Side-chain swaps in a nanobody against a bacterial peroxidase-related enzyme

The target is a bacterial peroxidase-related enzyme: MTWIRTIPWDEAEGELRQAYDWQAASLGEPAEFTRLGSLYPPIVDERLRLYRTVEHCPSSLSPTERQLACYVTSLLNDTPHCGSGLRHKLLGLGLDPALLDAVEARPEEAATGDERLDAICGYAAVLTRSPGAVAEADLARLRSFGLDDLDLVDLNNLVAYYNYINRVANGLGLRTTLNPHEATHAVPPAP

The starting nanobody, numbered sequentially along its chain, is: EVQLVESGGGVVQPGGSLRLSCAASGFTEGISVMYWYRQAAGIERELIASISNVGYTNYVDSVKGRFTISRDNSENTMYLQMNSLRAEDTGLYYCATVTSLFFDFVSVWGQGTLVTVSS

Every structure and outcome here is a computed prediction, with no laboratory measurement behind it.

1. Q: With the starting nanobody as the baseline, what do S50→G in CDR2 and L101→F in CDR3 do? A: Predicted binding is essentially unchanged, so the baseline stays. Binder L101 lies against target W22 and L27, and the larger phenylalanine also reaches Q23, S26 and L48. Position 50 makes no lasting contact in either form. Touching more of the target does not necessarily make a better design.

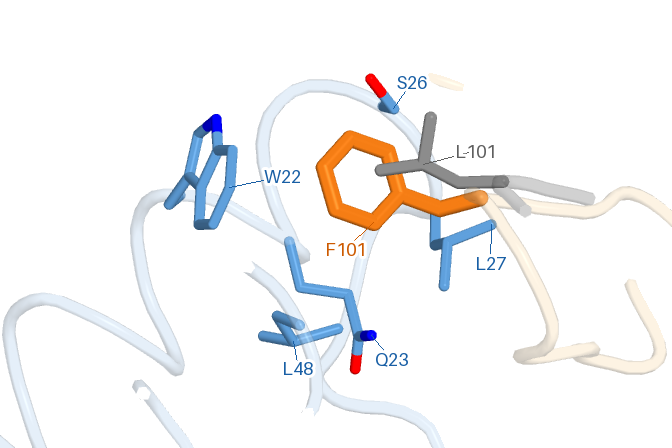
L101→F beside target W22, Q23, S26, L27 and L48, with the old side chain gray, the new one orange and target residues blue. Dashes in these pictures mark polar contacts in a single prediction; the discussion ignores those that don't recur across predictions.

2. Q: How does the CDR3 swap V106→Y fare? A: Predicted affinity falls sharply. The valine fits against target L27, E29 and A31. Tyrosine adds a hydrogen bond to E29 but leaves A31, and binder T99 loses its packing with target L27. This spot seems to suit a compact side chain better than a long aromatic one.

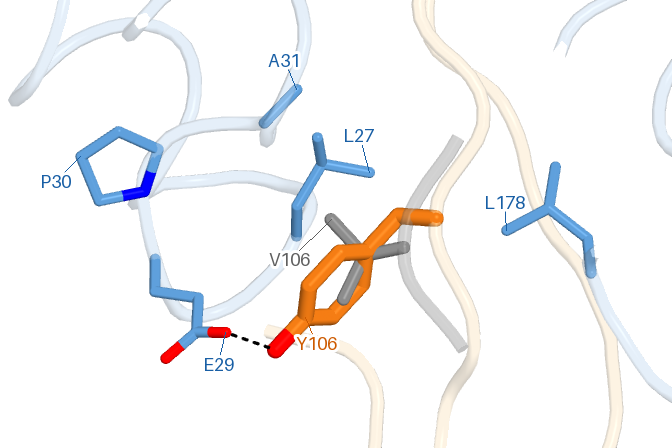
V106→Y with target L27, E29, P30 and A31.

3. Q: What about V33→Y in CDR1 together with N58→H in CDR2? A: This mutant is a much poorer predicted binder. Binder V33 touches target H88 and L91, whereas tyrosine keeps L91 and exchanges H88 for T184. Histidine 58 settles against target A183, which the asparagine only grazes. Losing the H88 contact may matter, but the two swaps cannot be judged separately.

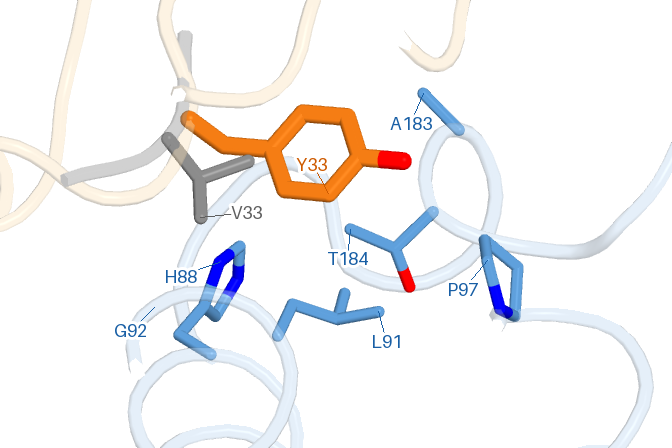
V33→Y with target H88, L91, A183 and T184.

4. Q: Suppose we combine N58→Y in CDR2 with F105→T in CDR3? A: Predicted binding is greatly reduced. In the baseline, F105 rests against target G85, while N58 brushes target A183 and H185. The mutant cannot be placed reliably, so its contacts are unknown. Removing a ring that covers a glycine could be costly, as could adding bulk at 58.

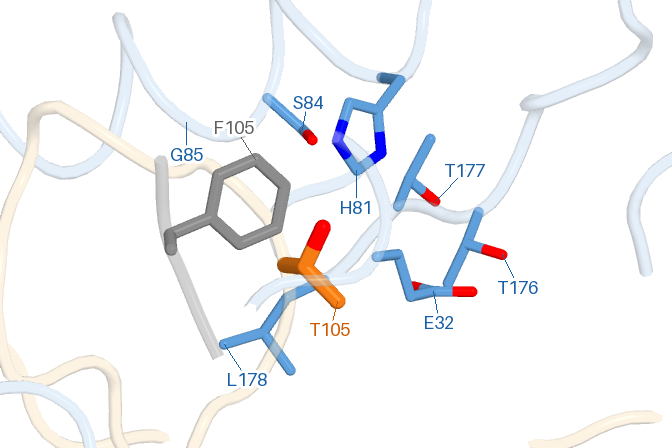
F105→T, laid onto the baseline pose, with target H81, S84, G85 and L178.

5. Q: What happens with F103→S alone, in CDR3? A: Predicted affinity holds about level, and the swap is not kept. The phenylalanine sits among target F33, L48, Y51, Y161 and I165, while serine touches just Y51 and Y162. Binder D104 also gains packing against target Q23. A ring in such hydrophobic surroundings looks essential, and the contacts do not explain why it is dispensable.

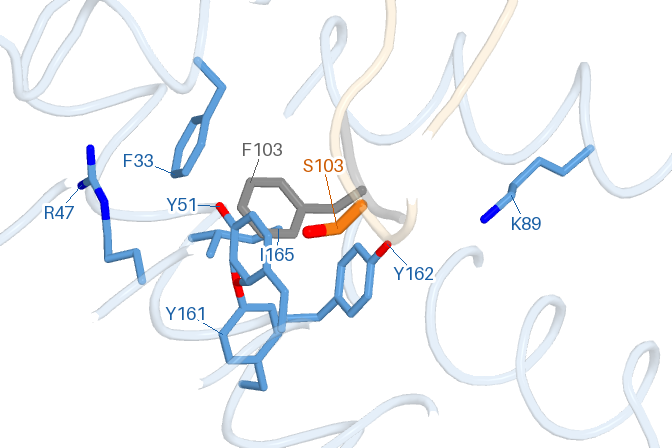
F103→S with target F33, Y51, Y161, Y162 and I165.

6. Q: How do two lysines in CDR2, S50→K and V54→K, affect the design? A: The mutant underperforms badly in silico. Position 50 still has no stable partner, and lysine 54 meets target G94 as the valine does. The nanobody as a whole shifts, however, and its L101 picks up target Q23. Accommodating long, charged side chains may force that movement, though either lysine could be responsible.

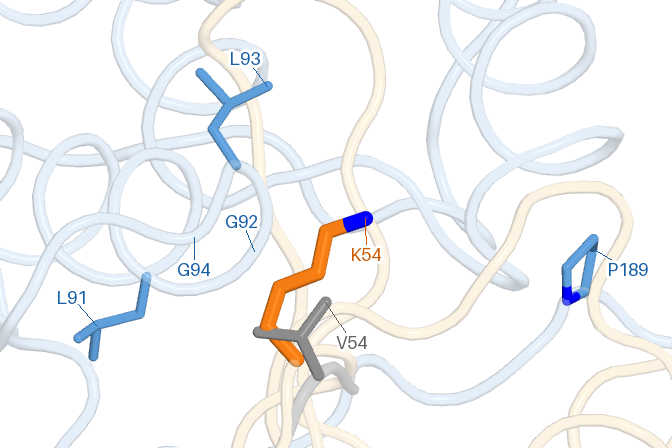
V54→K with target L91, G92, L93 and G94.

7. Q: What follows from G55→K in CDR2 plus S100→N in CDR3? A: Predicted affinity drops steeply. Binder G55 has no consistent target contact, and S100 only skims target L27 and K89. With no dependable model of the mutant complex, contacts offer no explanation. One possibility is that these small residues help their loops take shape.

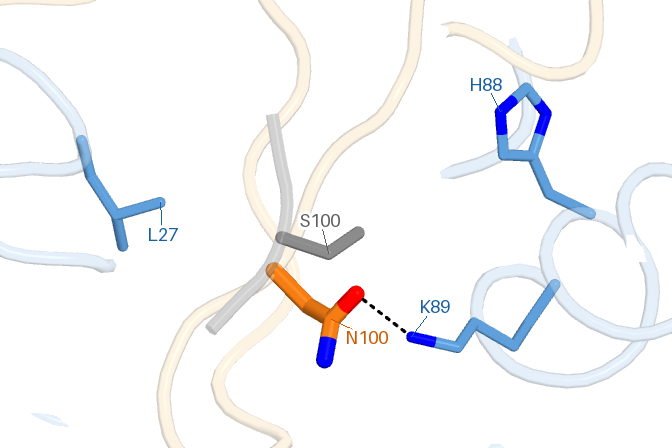
S100→N with target L27, H88 and K89.

8. Q: And if two threonines become methionine, T57→M in CDR2 and T99→M in CDR3? A: Predicted binding is about the same, and the baseline stands. Position 57 stays free of steady contact. Methionine 99 still leans on target L27 but lacks the hydroxyl that bonds to its backbone. That bond appears expendable, or is offset by changes such as a new hydrogen bond from binder S32 to target H88.

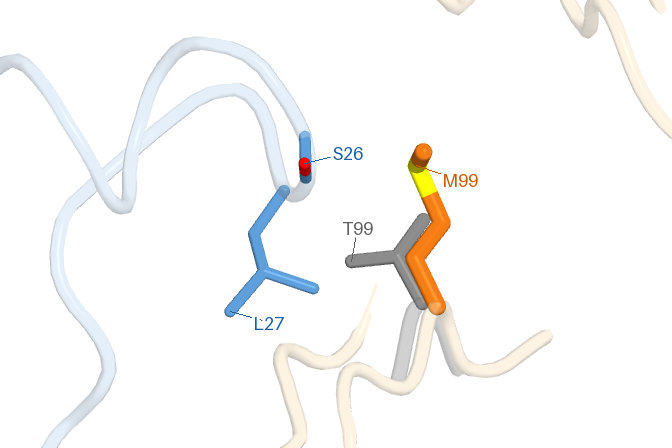
T99→M with target S26 and L27.

9. Q: What does T97→Y, at the start of CDR3, do? A: It gives a far poorer predicted binder. The threonine lightly touches target H88, and tyrosine finds no regular partner. The pose moves, separating binder Y35 from target N179 and breaking the hydrogen bond from binder N53 to the backbone of target G92. There is probably too little room for the ring in the original arrangement.

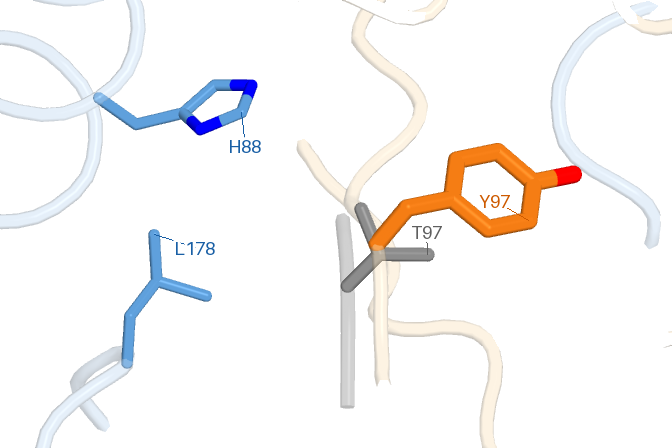
T97→Y with target H88 and L178.

10. Q: How does the CDR3 pair T97→R and V98→A perform? A: Predicted affinity falls a long way. In the baseline, V98 nestles against target H88 and L178, with T97 at the fringe of H88. The mutant's placement is too uncertain to read contacts from. Alanine would offer less hydrophobic surface, and arginine may crowd position 97, as tyrosine seems to.

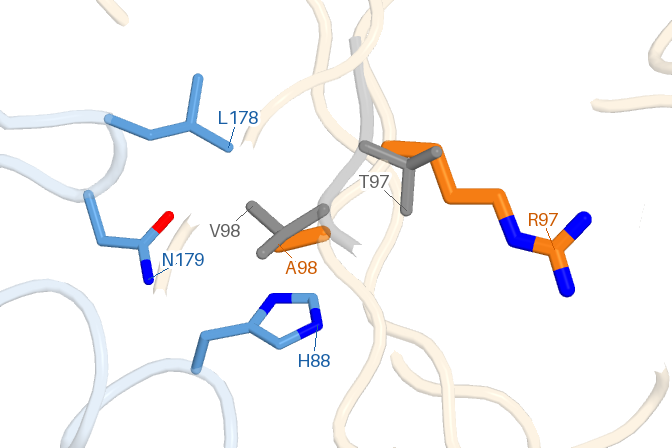
T97→R and V98→A, laid onto the baseline pose, with target H88, L178 and N179.

11. Q: What comes of Y35→S in CDR1 with F103→W in CDR3? A: Predicted binding is severely reduced, and no trustworthy pose emerges. Binder Y35 hydrogen-bonds to target H88 and lies against H88 and N179, a reach that serine is unlikely to match. Tryptophan may also overfill the space around target Y51, since tolerating a smaller residue at 103 says little about a larger one.

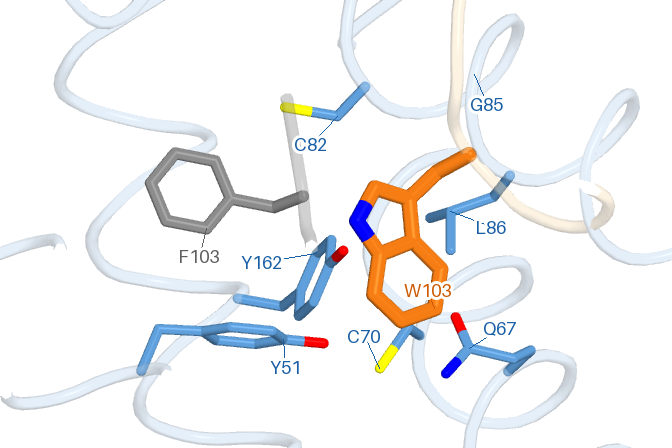
F103→W, laid onto the baseline pose, with target Y51, C82, G85, L86 and Y162.

12. Q: What is the effect of F105→W in CDR3? A: Predicted affinity rises, and this mutant becomes the baseline. Phenylalanine contacts only target G85. Tryptophan also spreads over target H81, T176, T177 and L178, and its ring NH can donate the hydrogen bond now seen to the H81 backbone. Elsewhere, binder S32 gains a bond to target H88, while binder Y35 leaves target N179. This lone swap earns the credit, probably by filling space and adding a polar anchor.

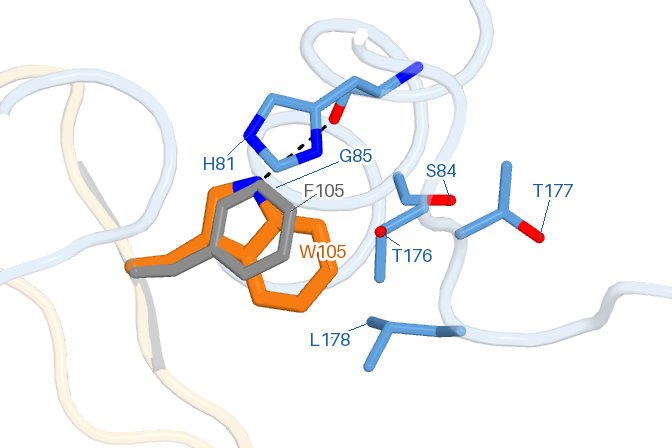
F105→W with target H81, G85, T176, T177 and L178.

13. Q: Where do F102→L and S107→I, both in CDR3, take the design? A: The mutant outperforms the baseline in silico, and both swaps are carried forward. Leucine 102 trades target W22 for L48, retaining Y51, R52 and the hydrogen bond from its own backbone to target K89. Isoleucine 107 gives target L178 a hydrophobic partner where serine scarcely reaches. Either aliphatic side chain, or both, may supply the gain.

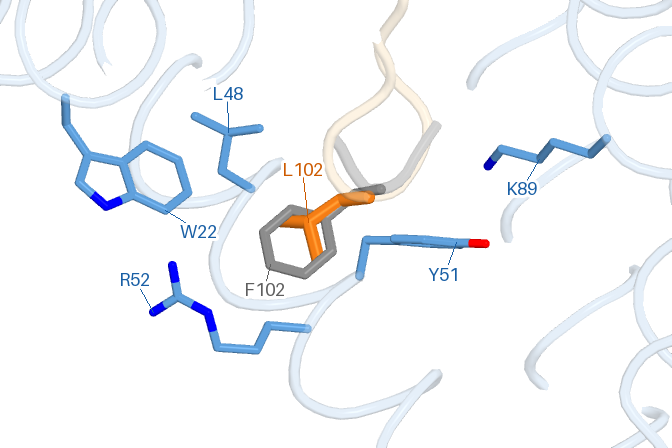
F102→L with target W22, L48, Y51, R52 and K89.

14. Q: What if Y56→N in CDR2 is paired with F103→S in CDR3? A: Predicted binding is improved, making this the new baseline. Tyrosine 56 lies along target L95, D96 and P97, whereas asparagine keeps P97 and hydrogen-bonds to the backbones of G94 and L95. Serine 103 gives up much of the ring's packing but bonds to target R47 and Y161, and binder D104 gains a salt bridge with R47. Because F103→S alone is neutral in mutant 5, the benefit may come from N56, from serine's altered CDR3 surroundings, or from both.

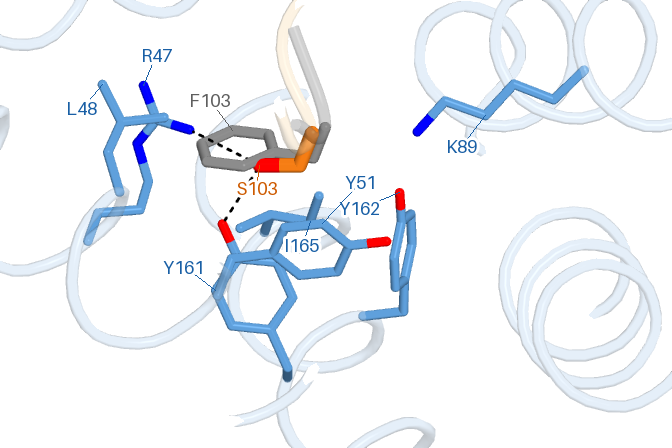
F103→S with target R47, L48, Y51 and Y161.

15. Q: How do S52→E in CDR2 and T99→M in CDR3 compare with this baseline? A: The mutant underperforms in silico. Serine 52 hardly meets target L91, while glutamate presses against L91 and G94. Binder N56 loses its bond to the target L95 backbone, and position 99 again loses its bond to target L27. Since mutant 8 tolerates T99→M, a charge against nonpolar surface is the likelier cause, though it is not tested alone.

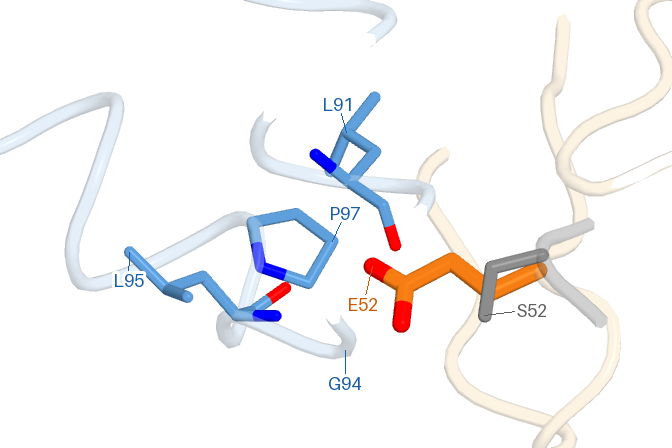
S52→E with target L91, G94, L95 and P97.

16. Q: What does the CDR3 swap D104→N change? A: Predicted affinity falls heavily. The aspartate forms a salt bridge with target R47 and hydrogen bonds with Q23 and T34. Asparagine, similar in size but neutral, still bonds to T34 and loses both other links. Farther away, binder framework residue Y37 lets go of target L178. New hydrogen bonds from binder S103 to target Y51 and Y162 do not compensate, suggesting that the negative charge matters.

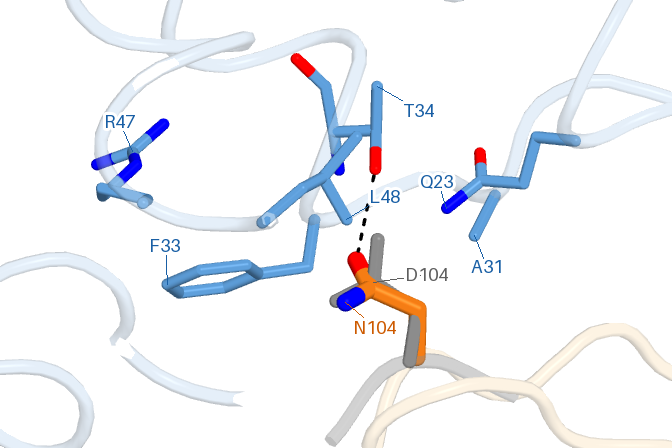
D104→N with target Q23, A31, F33, T34 and R47.

17. Q: What about V98→Y with S103→V, both in CDR3? A: The result is a much poorer predicted binder. Tyrosine 98 keeps target H88 and L178 and adds G85, but binder S32 loses its bond to H88. Valine 103 touches target Y51, Y162 and I165 and cannot make serine's hydrogen bonds to R47 and Y161. The salt bridge from binder D104 disappears too. Crowding near H88 and disruption around R47 are both plausible causes.

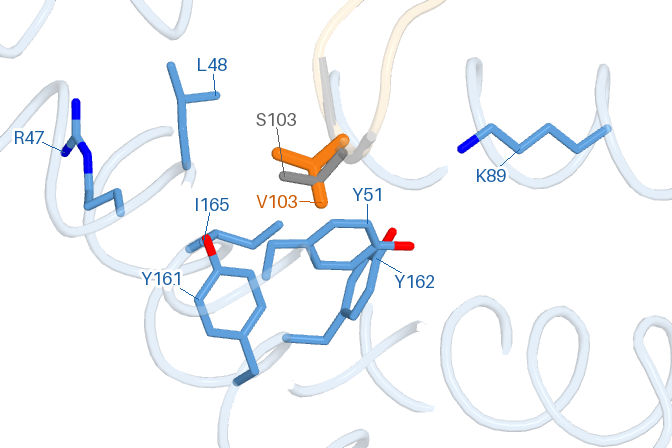
S103→V with target R47, Y51, Y161, Y162 and I165.

18. Q: How does the CDR2 pair T57→S and N58→V fare? A: Predicted binding is effectively unchanged, and neither swap is kept. Position 57 loses a faint touch on target P97, while valine 58 rests against that proline as the asparagine now does. Binder S32 and N56 lose hydrogen bonds to target H88 and G94, respectively, as binder Y35 and V54 gain packing. These changes may roughly cancel.

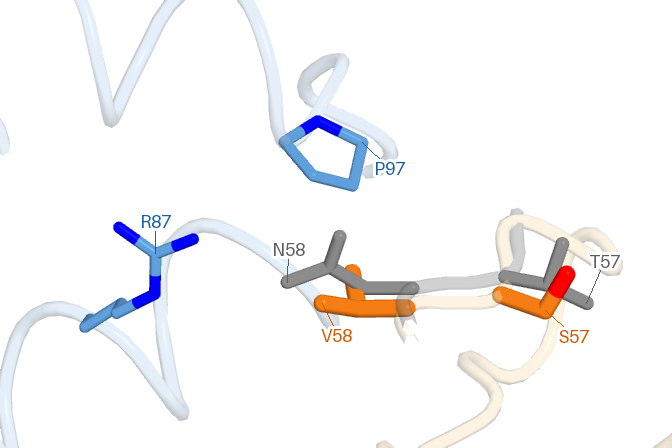
T57→S and N58→V with target R87 and P97.

The best design overall is mutant 14, a far better predicted binder than the start, carrying Y56→N, F102→L, F103→S, F105→W and S107→I: EVQLVESGGGVVQPGGSLRLSCAASGFTEGISVMYWYRQAAGIERELIASISNVGNTNYVDSVKGRFTISRDNSENTMYLQMNSLRAEDTGLYYCATVTSLLSDWVIVWGQGTLVTVSS

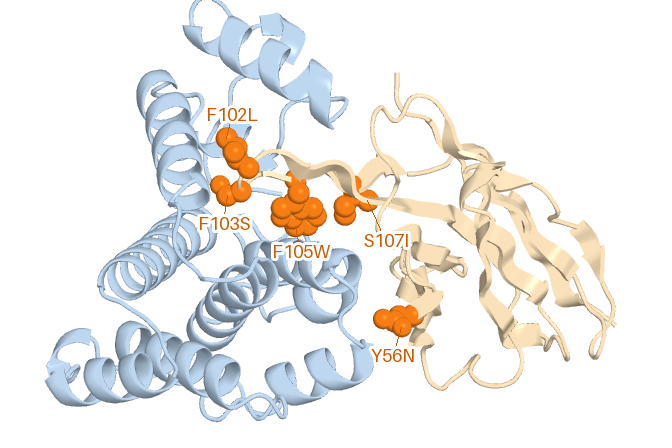
The whole final complex, with the target pale blue, the binder pale orange and side chains that differ from the start as orange spheres.

The predictions favor an interface carried mainly by CDR3. The clearest evidence, from single swaps, supports tryptophan at binder position 105 beside target H81, G85 and L178, a negatively charged aspartate at 104 facing target R47, and compact valine over tyrosine at 106. The tryptophan's hydrogen bond is absent from the final model, so its broad packing may be the more durable feature.

Paired swaps give less direct support for aliphatic side chains at 102 and 107, against target L48 and L178 respectively. The same caution applies to serine at 103, bonding to target R47 and Y161, and asparagine at 56, bonding to the target backbone at G94 and L95. Binder S32, V33, Y35 and V98 surround target H88, and every mutant altering one of the last three fares much worse, though always with a second swap present.

Binder positions 57, 99 and 101 accept some substitutions without predicted benefit. The predictions argue against bulk at 97 or 106 and against neutralizing 104, and, more tentatively, against adding charged side chains to CDR2 or disturbing the residues around target H88.